# A nanobody interface on an Oceanispirochaeta cytoplasmic protein

The surface covered by this nanobody lies on a cytoplasmic protein from Oceanispirochaeta. It comprises one face of a helix, the loop that follows it, and neighbouring patches of acidic and aromatic side chains. All structures and effects on binding described here are estimates from structure prediction, not measurements.

Target sequence: MKKVIIFAFQGEPVCFAHAMLNVLNMDEKGYETGLIIEGSACSLIGALNEPSHPQHKLYSKIISKGLLAGVCRACCHQMGTLEEAEAQGLPLLSDMAGHPPMEPWISKGYEVITL

Starting nanobody: QVQLQESGGGLVQAGGSLRLSCAASRSISYAYSMNWYRQPPGMQRELVATITYDGSTDYADSVKGRFTISRDRARNTVYLQMNSLKPEDTGVYYCNARFIIKPLGTSDDYWGQGTQVTVSS

Structure prediction before any mutation:
């Protein structure tokens, strides 16, 4: 079984779009896969939630299909998007000093890709 | 946060119809599925109808052909049209939003307060 978890660190919208596209593509190919939103990418979640945003459909599809595996709590706090993440009901992760650890994915046999 | 509020319940004679509504916060569009459950008097809560994010629907055998689930994304509202009601349809009806995380195999459920449906013979 092919297992890939993508950690998206970059808040640049084109970079983030590619993280979402790769997760959707891998899911369609039958991978066990998901997306973790980290770093400055945490700044995007408010805008992505707006229906008029060009990437809103990709974002909502990731969530609806159950492919959003986590969002960094500490980085959301730093980026000022923590209340937005809570309002959206996003899976906020904080187990590693306020951040999502990569190790649990590795121990489950996932390849970890950062973008 | 996701918040759910049901309405449209009441007392109706057998053979009648009711339309339940479930008003949700804007984030309802992100749920994997929206569901109607019911809890008959003295019994466990049971799944009645499901609408999945892609629009596909499913129903309990006991309500197939009589109940229809639908969604209005613009109003963030899910409906349950209940026709040909029977006394055994009596119970508290709950709206549920289910979010899933596939790589973790987990789900997170949000529930409304429920609305009473009573079908008299």
């Amino acid at each position: 079984m092919k297992k890939v978890i993508i950690f998206a660190f970059q808040g640049e919208p084109v970079c983030f779009a590619h993280a979402m596209l790769n997760v959707l593509n891998m899911d369609e190919k039958g991978y066990e896969t998901g997306l973790i939103i980290e770093g400055s990418a945490c700044s995007l979640i408010g805008a992505l939630n707006e229906p008029s945003h060009p990437q809103h459909k990709l974002y909502s599809k990731i969530i609806s299909k159950g492919l959003l595996a986590g969002v960094c709590r500490a980085c959301c706090h730093q980026m000022g998007t923590l209340e937005e993440a809570e309002a959206q009901g996003l899976p906020l992760l904080s187990d590693m000093a306020g951040h999502p650890p990569m190790e649990p994915w590795i121990s489950k046999g996932y390849e970890v890709i950062t973008l | 946060q996701v918040q759910l509020q049901e309405s449209g319940g009441g007392l109706v004679q057998a053979g009648g119809s009711l339309r339940l509504s479930c008003a949700a916060s804007r984030s309802i569009s992100y749920a994997y599925s929206m569901n109607w459950y019911r809890q008959p008097p003295g019994m466990q809560r049971e799944l009645v109808a499901t609408i999945t994010y892609d629009g596909s629907t499913d129903y309990a055998d006991s309500v197939k052909g009589r109940f229809t689930i639908s969604r209005d994304r613009a109003r963030n509202t899910v409906y349950l049209q209940m026709n040909s009601l029977k006394p055994e349809d009596t119970g508290v009806y709950y709206c549920n939003a289910r979010f899933i995380i596939k790589p973790l195999g987990t789900s997170d459920d949000y529930w409304g307060q429920g609305t009473q449906v009573t079908v008299s013979s």

Residues are numbered sequentially along each chain, without an antibody scheme. In the starting binder, Y30 of CDR1 rests on target H56, S60 and I63, while Y53 of CDR2 covers target S64 and K65. CDR3 follows the loop beyond this helix, with K102 forming a salt bridge to target D27, and P103 and L104 meeting target W105. Each variant is made from the template, the best design up to that point, and compared with it.

## The loops across the site

The affinity of the S27R/Y53R/I101N variant is estimated to be lower than that of the starting template. Binder R27 only grazes target A87 and Q88, and R53 lies on target S60 and I63, away from the tyrosine's former partners. N101 gains a hydrogen bond to the backbone of target A69 but gives up the isoleucine's contact with target P91. The pose shifts and binder K102 loses its salt bridge, a plausible cost that cannot be assigned to one replacement.

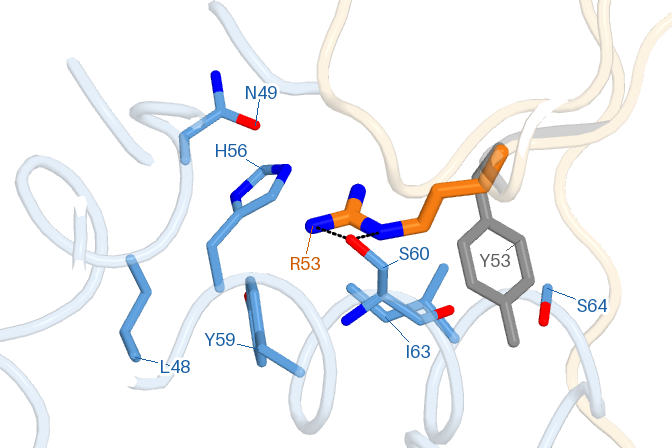
Y53R near target S60, I63 and S64, with the old binder laid onto the new pose, the old side chain gray, the new one orange and target residues blue. Here and below, any dashes link polar atoms that lie close in one sampled model; only those that persist from model to model count as bonds in the text.

For binding to the target, L104Y is predicted to be very harmful. The leucine lies against target W105, whereas the tyrosine variant has no reliable pose, so contacts cannot explain the loss. The starting design remains the template.

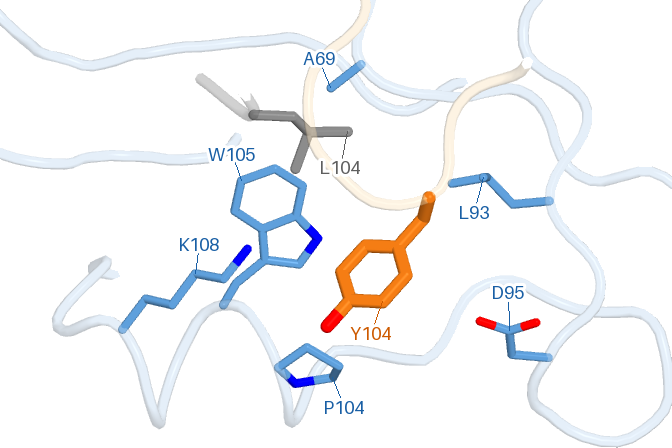
L104Y near target A69, L93 and W105, with the variant laid onto the earlier pose.

Against the target, the S29D/L104Y/D108Y form is expected to perform better than the template. Binder D29 forms a hydrogen bond to target H56, where serine had no lasting partner. Y104 retains the contact with target W105, adds packing on target A69 and bonds to its backbone, while position 108 makes no steady contact before or after. Since L104Y alone fares badly, its effect appears to depend on the accompanying replacements. All three are carried forward.

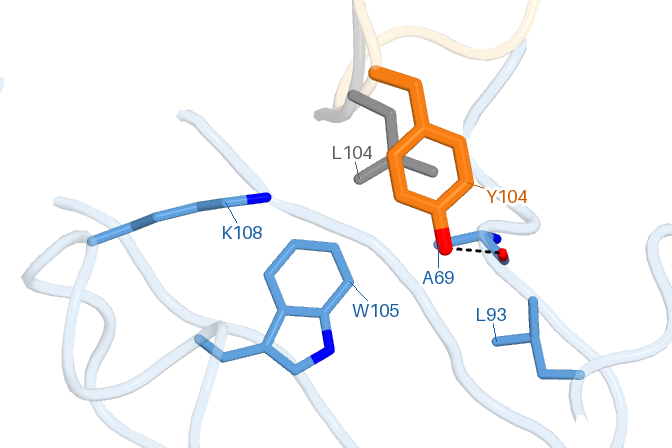
L104Y among target A69, L93, W105 and K108.

## CDR1 and CDR3 along the helix and loop

The D29P variant's estimated affinity is far lower than the template's. Proline loses the hydrogen bond to target H56 and settles on target I63 and Q88. The binder shifts, and its Y30 parts from target N49, Y59 and I63. Proline restricts the backbone, so it may force CDR1 into a shape that displaces the neighbouring tyrosine.

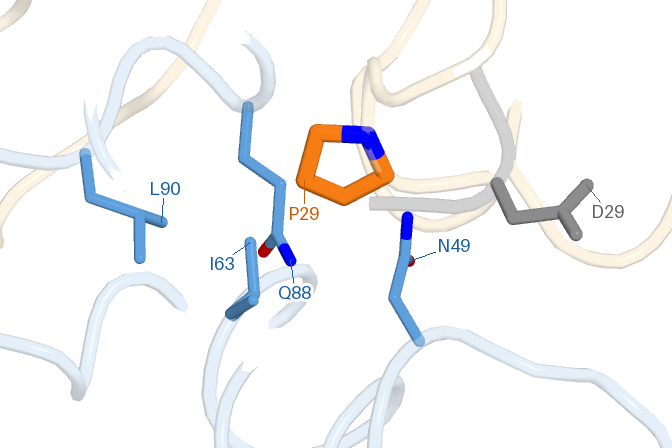
D29P near target N49, I63 and Q88, with the old binder laid onto the new pose.

Together, R26Q, D29S and I101P are computed to be very harmful to binding. In the template, R26 bonds to the backbone of target A87, D29 bonds to target H56, and I101 rests on target P91. The variant cannot be placed with confidence, leaving altered polar groups in CDR1 and a stiffened CDR3 as possible causes.

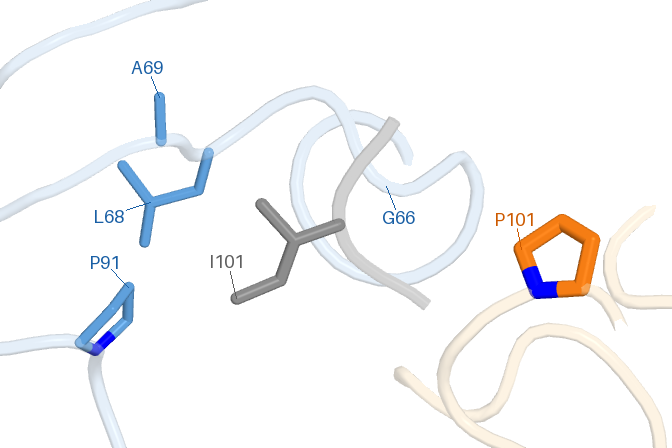
I101P near target G66, A69 and P91, with the variant laid onto the earlier pose.

The I100W form is predicted to perform far worse than the template. Isoleucine fits against target K65 and G66, but tryptophan only brushes target I63 and G66. Glycine leaves the target backbone exposed here, and a compact branched side chain probably follows that surface better than a broad, rigid ring.

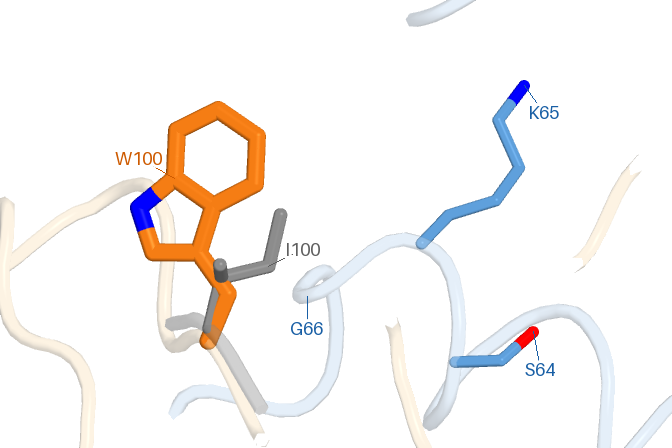
I100W beside target S64, K65 and G66.

The affinity of the Y104W variant is estimated to be close to that of the template, which keeps tyrosine. Both residues lie against target A69 and W105 and form a hydrogen bond to the A69 backbone. In this background, either aromatic side chain seems able to supply a flat face and a hydrogen bond donor.

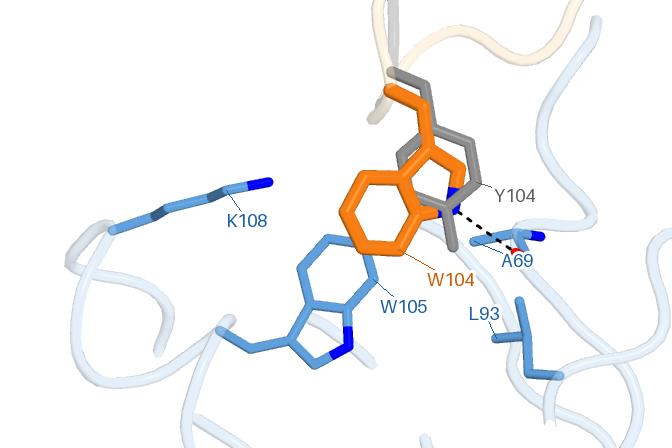
Y104W among target A69, L93, W105 and K108.

The combination D29E/Y32P/K102L is predicted to harm binding severely. No dependable pose emerges. Leucine cannot reproduce the salt bridge from binder K102 to target D27, but CDR1 changes too: glutamate lengthens the side chain that bonds to target H56, and proline constrains a position that lightly touches target S64. Their separate effects are unresolved.

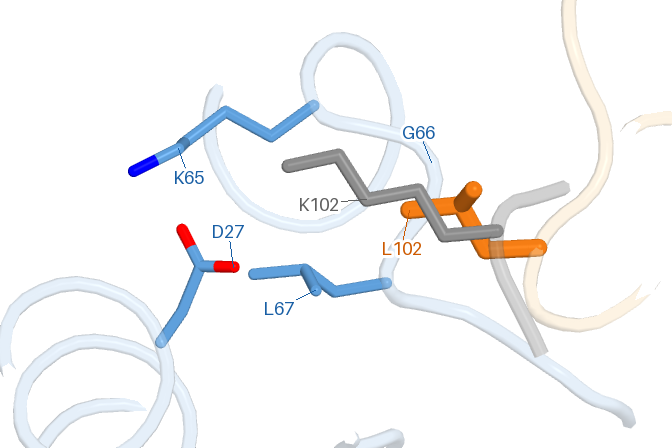
K102L near target D27 and G66, with the variant laid onto the earlier pose.

## The aromatic contacts

Against the target, the R26W/Y30D form is expected to perform far worse than the template. Its placement is uncertain. In the template, R26 bonds to the backbone of target A87, while Y30 bonds to target N49 and covers target Y59, S60 and I63. A short, charged aspartate is probably a poor match for this partly hydrophobic patch, although the tryptophan may also contribute.

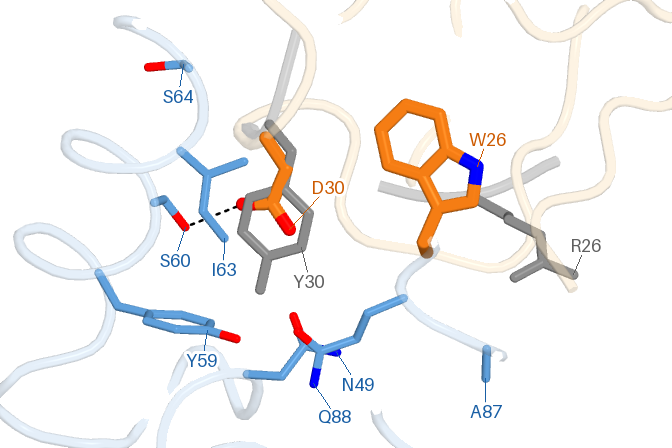
Y30D and R26W with target N49, Y59, I63, A87 and Q88.

The A31H/Y53G variant has a far lower estimated affinity than the template. Glycine removes the ring that covers target S64 and K65, and histidine adds bulk where alanine only skims target S64. Lost packing or crowding could be responsible, but the variant yields no trustworthy pose with which to distinguish them.

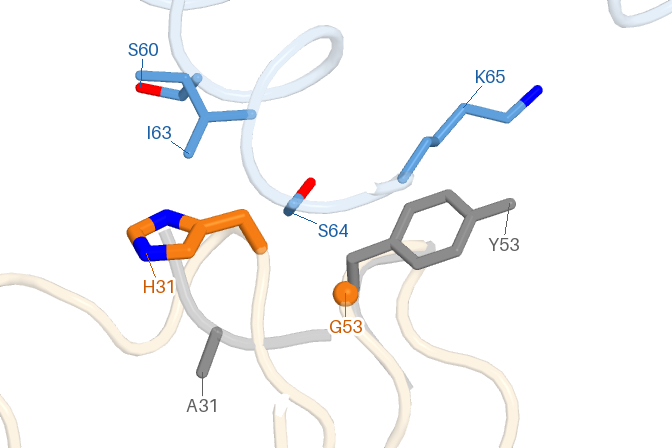
A31H and Y53G near target S60, I63, S64 and K65, with the variant laid onto the earlier pose.

For binding, D29N with Y104A is computed to be harmful. Binder N29 exchanges the hydrogen bond to target H56 for glancing contact with target S60 and S64. A104 makes no lasting contact, leaving target A69 and W105 without their aromatic partner, and binder P103 also leaves target A69. Losses in either loop could account for the result.

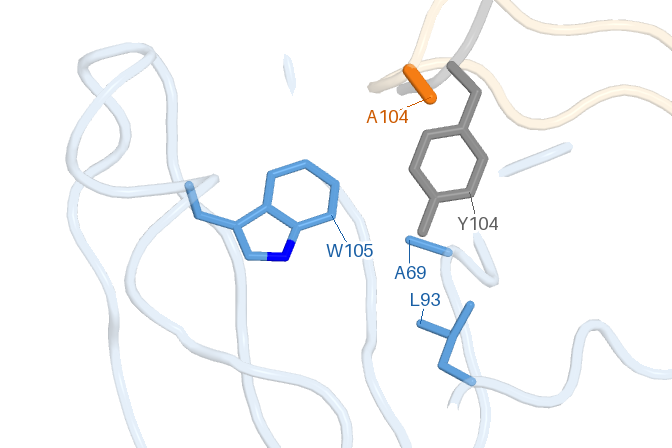
Y104A near target A69, L93 and W105.

## CDR3 beside target D27

The K102R form is predicted to perform better than the template and takes its place. Arginine, like lysine, forms a salt bridge to target D27, rests on target G66 and pairs with its backbone. The unchanged contacts do not explain the gain, though the planar guanidinium group may meet the carboxylate with better geometry.

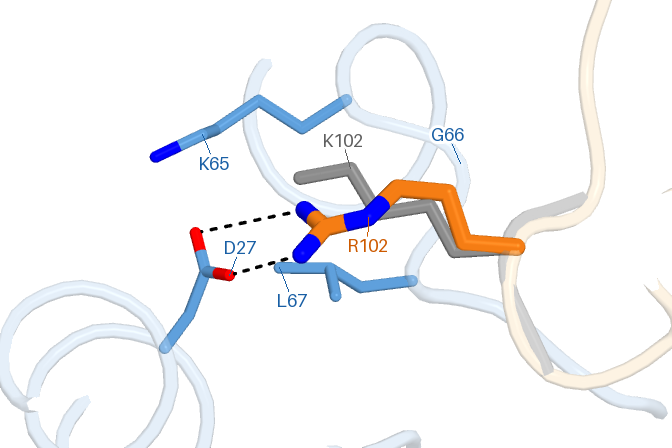
K102R with target D27, K65, G66 and L67.

The affinity of the I100Y/R102Y/Y104I variant is estimated to be far below the template's. No reliable complex is obtained. The replacements put a ring where isoleucine fits target K65 and G66, remove the charge facing target D27, and withdraw the aromatic donor beside target A69 and W105. Any of these could contribute.

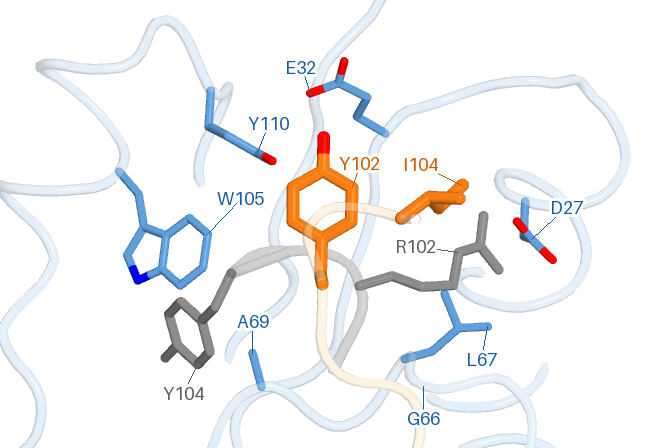
R102Y and Y104I near target D27, G66, A69 and W105, with the variant laid onto the earlier pose.

Taken together, R26K, R102K and Y104K are predicted to be harmful to binding. Binder K26 loses the arginine's hydrogen bond, made in this template to the backbone of target Q88. K104 still bonds to the backbone of target A69 but lacks the ring's packing there and on target W105. K102 keeps the salt bridge, yet it reverses a favourable replacement and probably accounts for part of the decline.

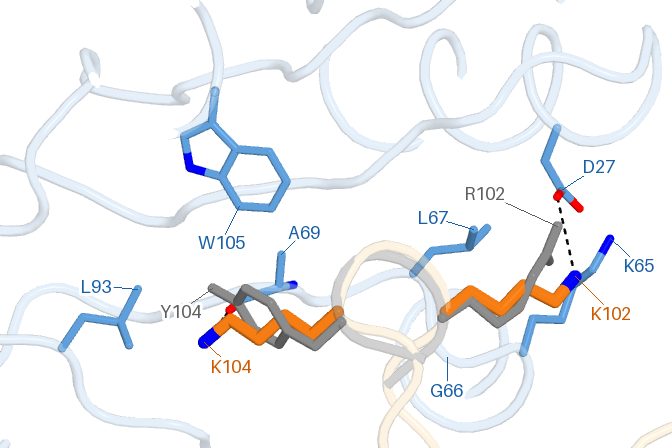
R102K and Y104K with target D27, G66, A69 and W105.

## The surfaces around target S64 and W105

The Y32F/I100F form is expected to perform far worse than the template. Binder position 32 remains at the edge of target S64, while F100 trades the isoleucine's close fit on target K65 and G66 for marginal contact with target I63 and G66. The resemblance to I100W suggests that position 100 accommodates rings poorly, although Y32F is not tested alone.

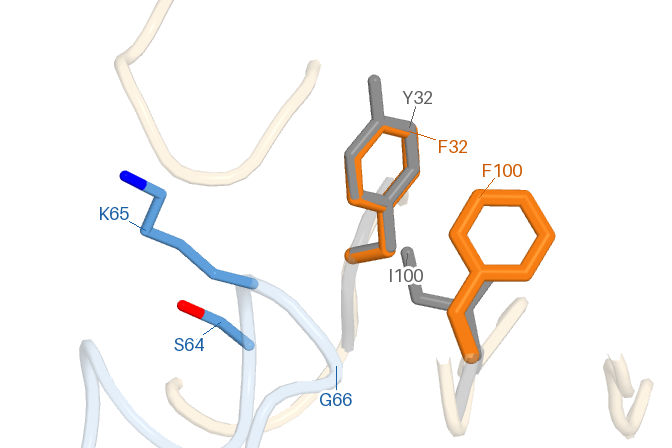
I100F and Y32F beside target S64, K65 and G66.

The R26W/A31T/Y32S variant's estimated affinity is lower than the template's. Binder W26 loses the hydrogen bond to the backbone of target Q88 and finds no steady partner. T31 and S32 only graze target S64, as their predecessors do. Loss of the arginine is therefore a plausible cause, apparently not offset by a new bond from binder R102 to the backbone of target K65.

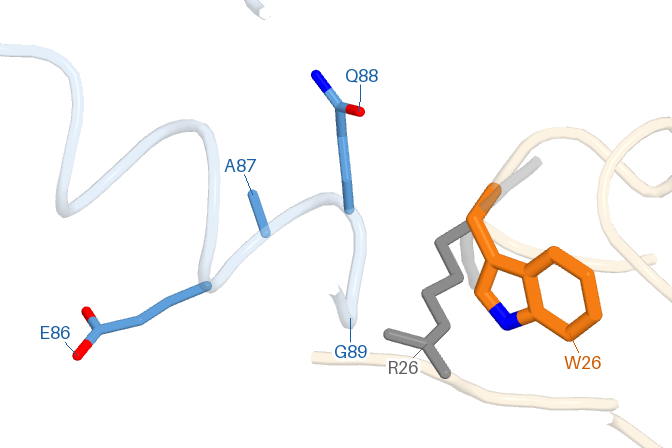
R26W near target E86, A87, Q88 and G89.

For binding, P103V is computed to be inconsequential, and the template keeps proline. Valine preserves the contacts with target A69 and W105 and also reaches target T33 and Y110. Either small nonpolar residue seems to suit this site, and the wider contact brings no evident benefit.

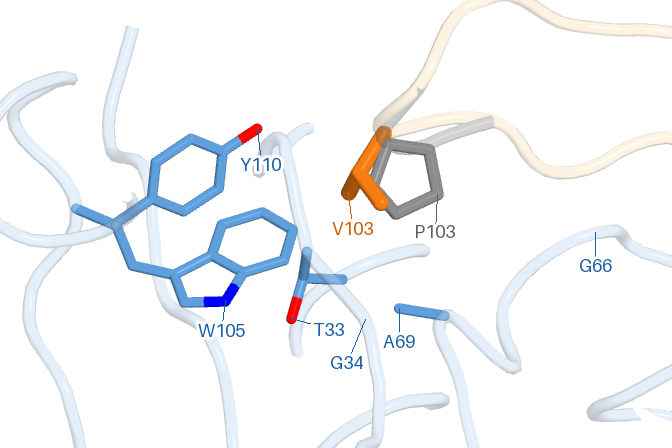
P103V among target T33, A69, W105 and Y110.

Against the target, the Y32H/P103V form is predicted to perform better than the template, and both replacements are kept. Binder H32 forms a hydrogen bond to the backbone of target S64, which tyrosine scarcely reaches. V103 leaves target A69 and lies on target T33, W105 and Y110. Elsewhere, binder R26 gains a salt bridge to target E84, and binder Q1 pairs with the backbone of target E86. Because P103V alone is neutral, the gain probably comes from histidine, by itself or in concert with valine.

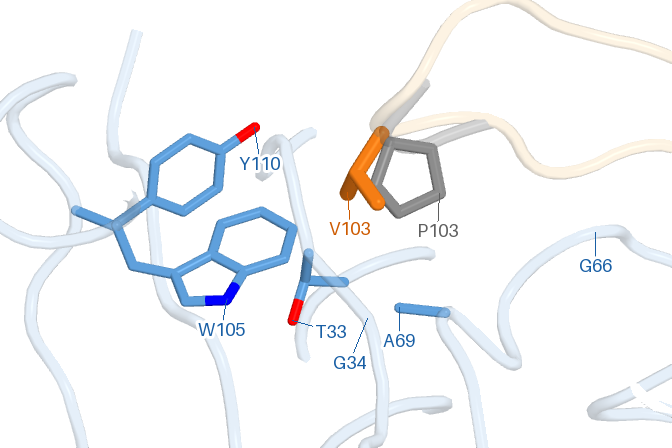
P103V with target T33, G34, W105 and Y110.

## The assembled interface

The best design overall carries S29D, Y32H, K102R, P103V, L104Y and D108Y. It is predicted to bind far better than the starting nanobody, with a confidently modelled interface.

Final nanobody: QVQLQESGGGLVQAGGSLRLSCAASRSIDYAHSMNWYRQPPGMQRELVATITYDGSTDYADSVKGRFTISRDRARNTVYLQMNSLKPEDTGVYYCNARFIIRVYGTSYDYWGQGTQVTVSS

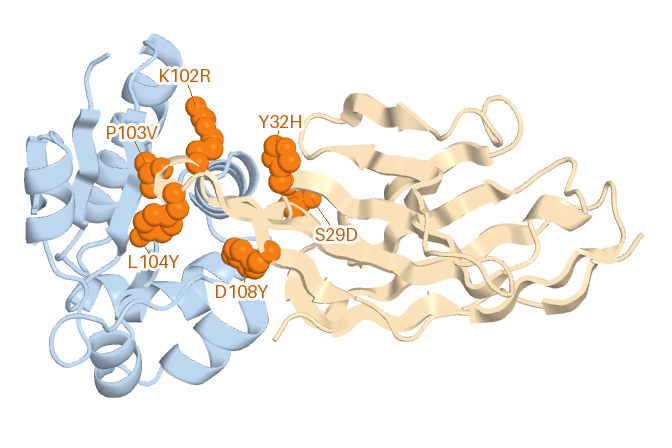
The final complex, with the target pale blue, the binder pale orange and side chains that differ from the start as orange spheres.

In the binder's CDR3, the predictions favour a compact aliphatic residue at 100 against target K65 and G66, and a positive charge at 102 facing target D27, with arginine preferred to lysine. Isoleucine at 101 covers target A69 and P91, and a small nonpolar residue suits 103. Position 104 accepts tyrosine or tryptophan beside target A69 and W105 when binder D29 and Y108 are present, though tyrosine introduced alone fares badly.

Along the target helix, the favoured binder has tyrosines at 30 and 53 and, alongside V103, a hydrogen-bonding histidine at 32. Its R26 reaches the neighbouring helix at target E84. These preferences are less certain because they rest on combined replacements.

The predictions argue most directly against a large ring at binder position 100 and proline at 29. Combinations that remove the charge at 102, the arginine at 26 or the rings at 30, 53 and 104 are also expected to weaken binding.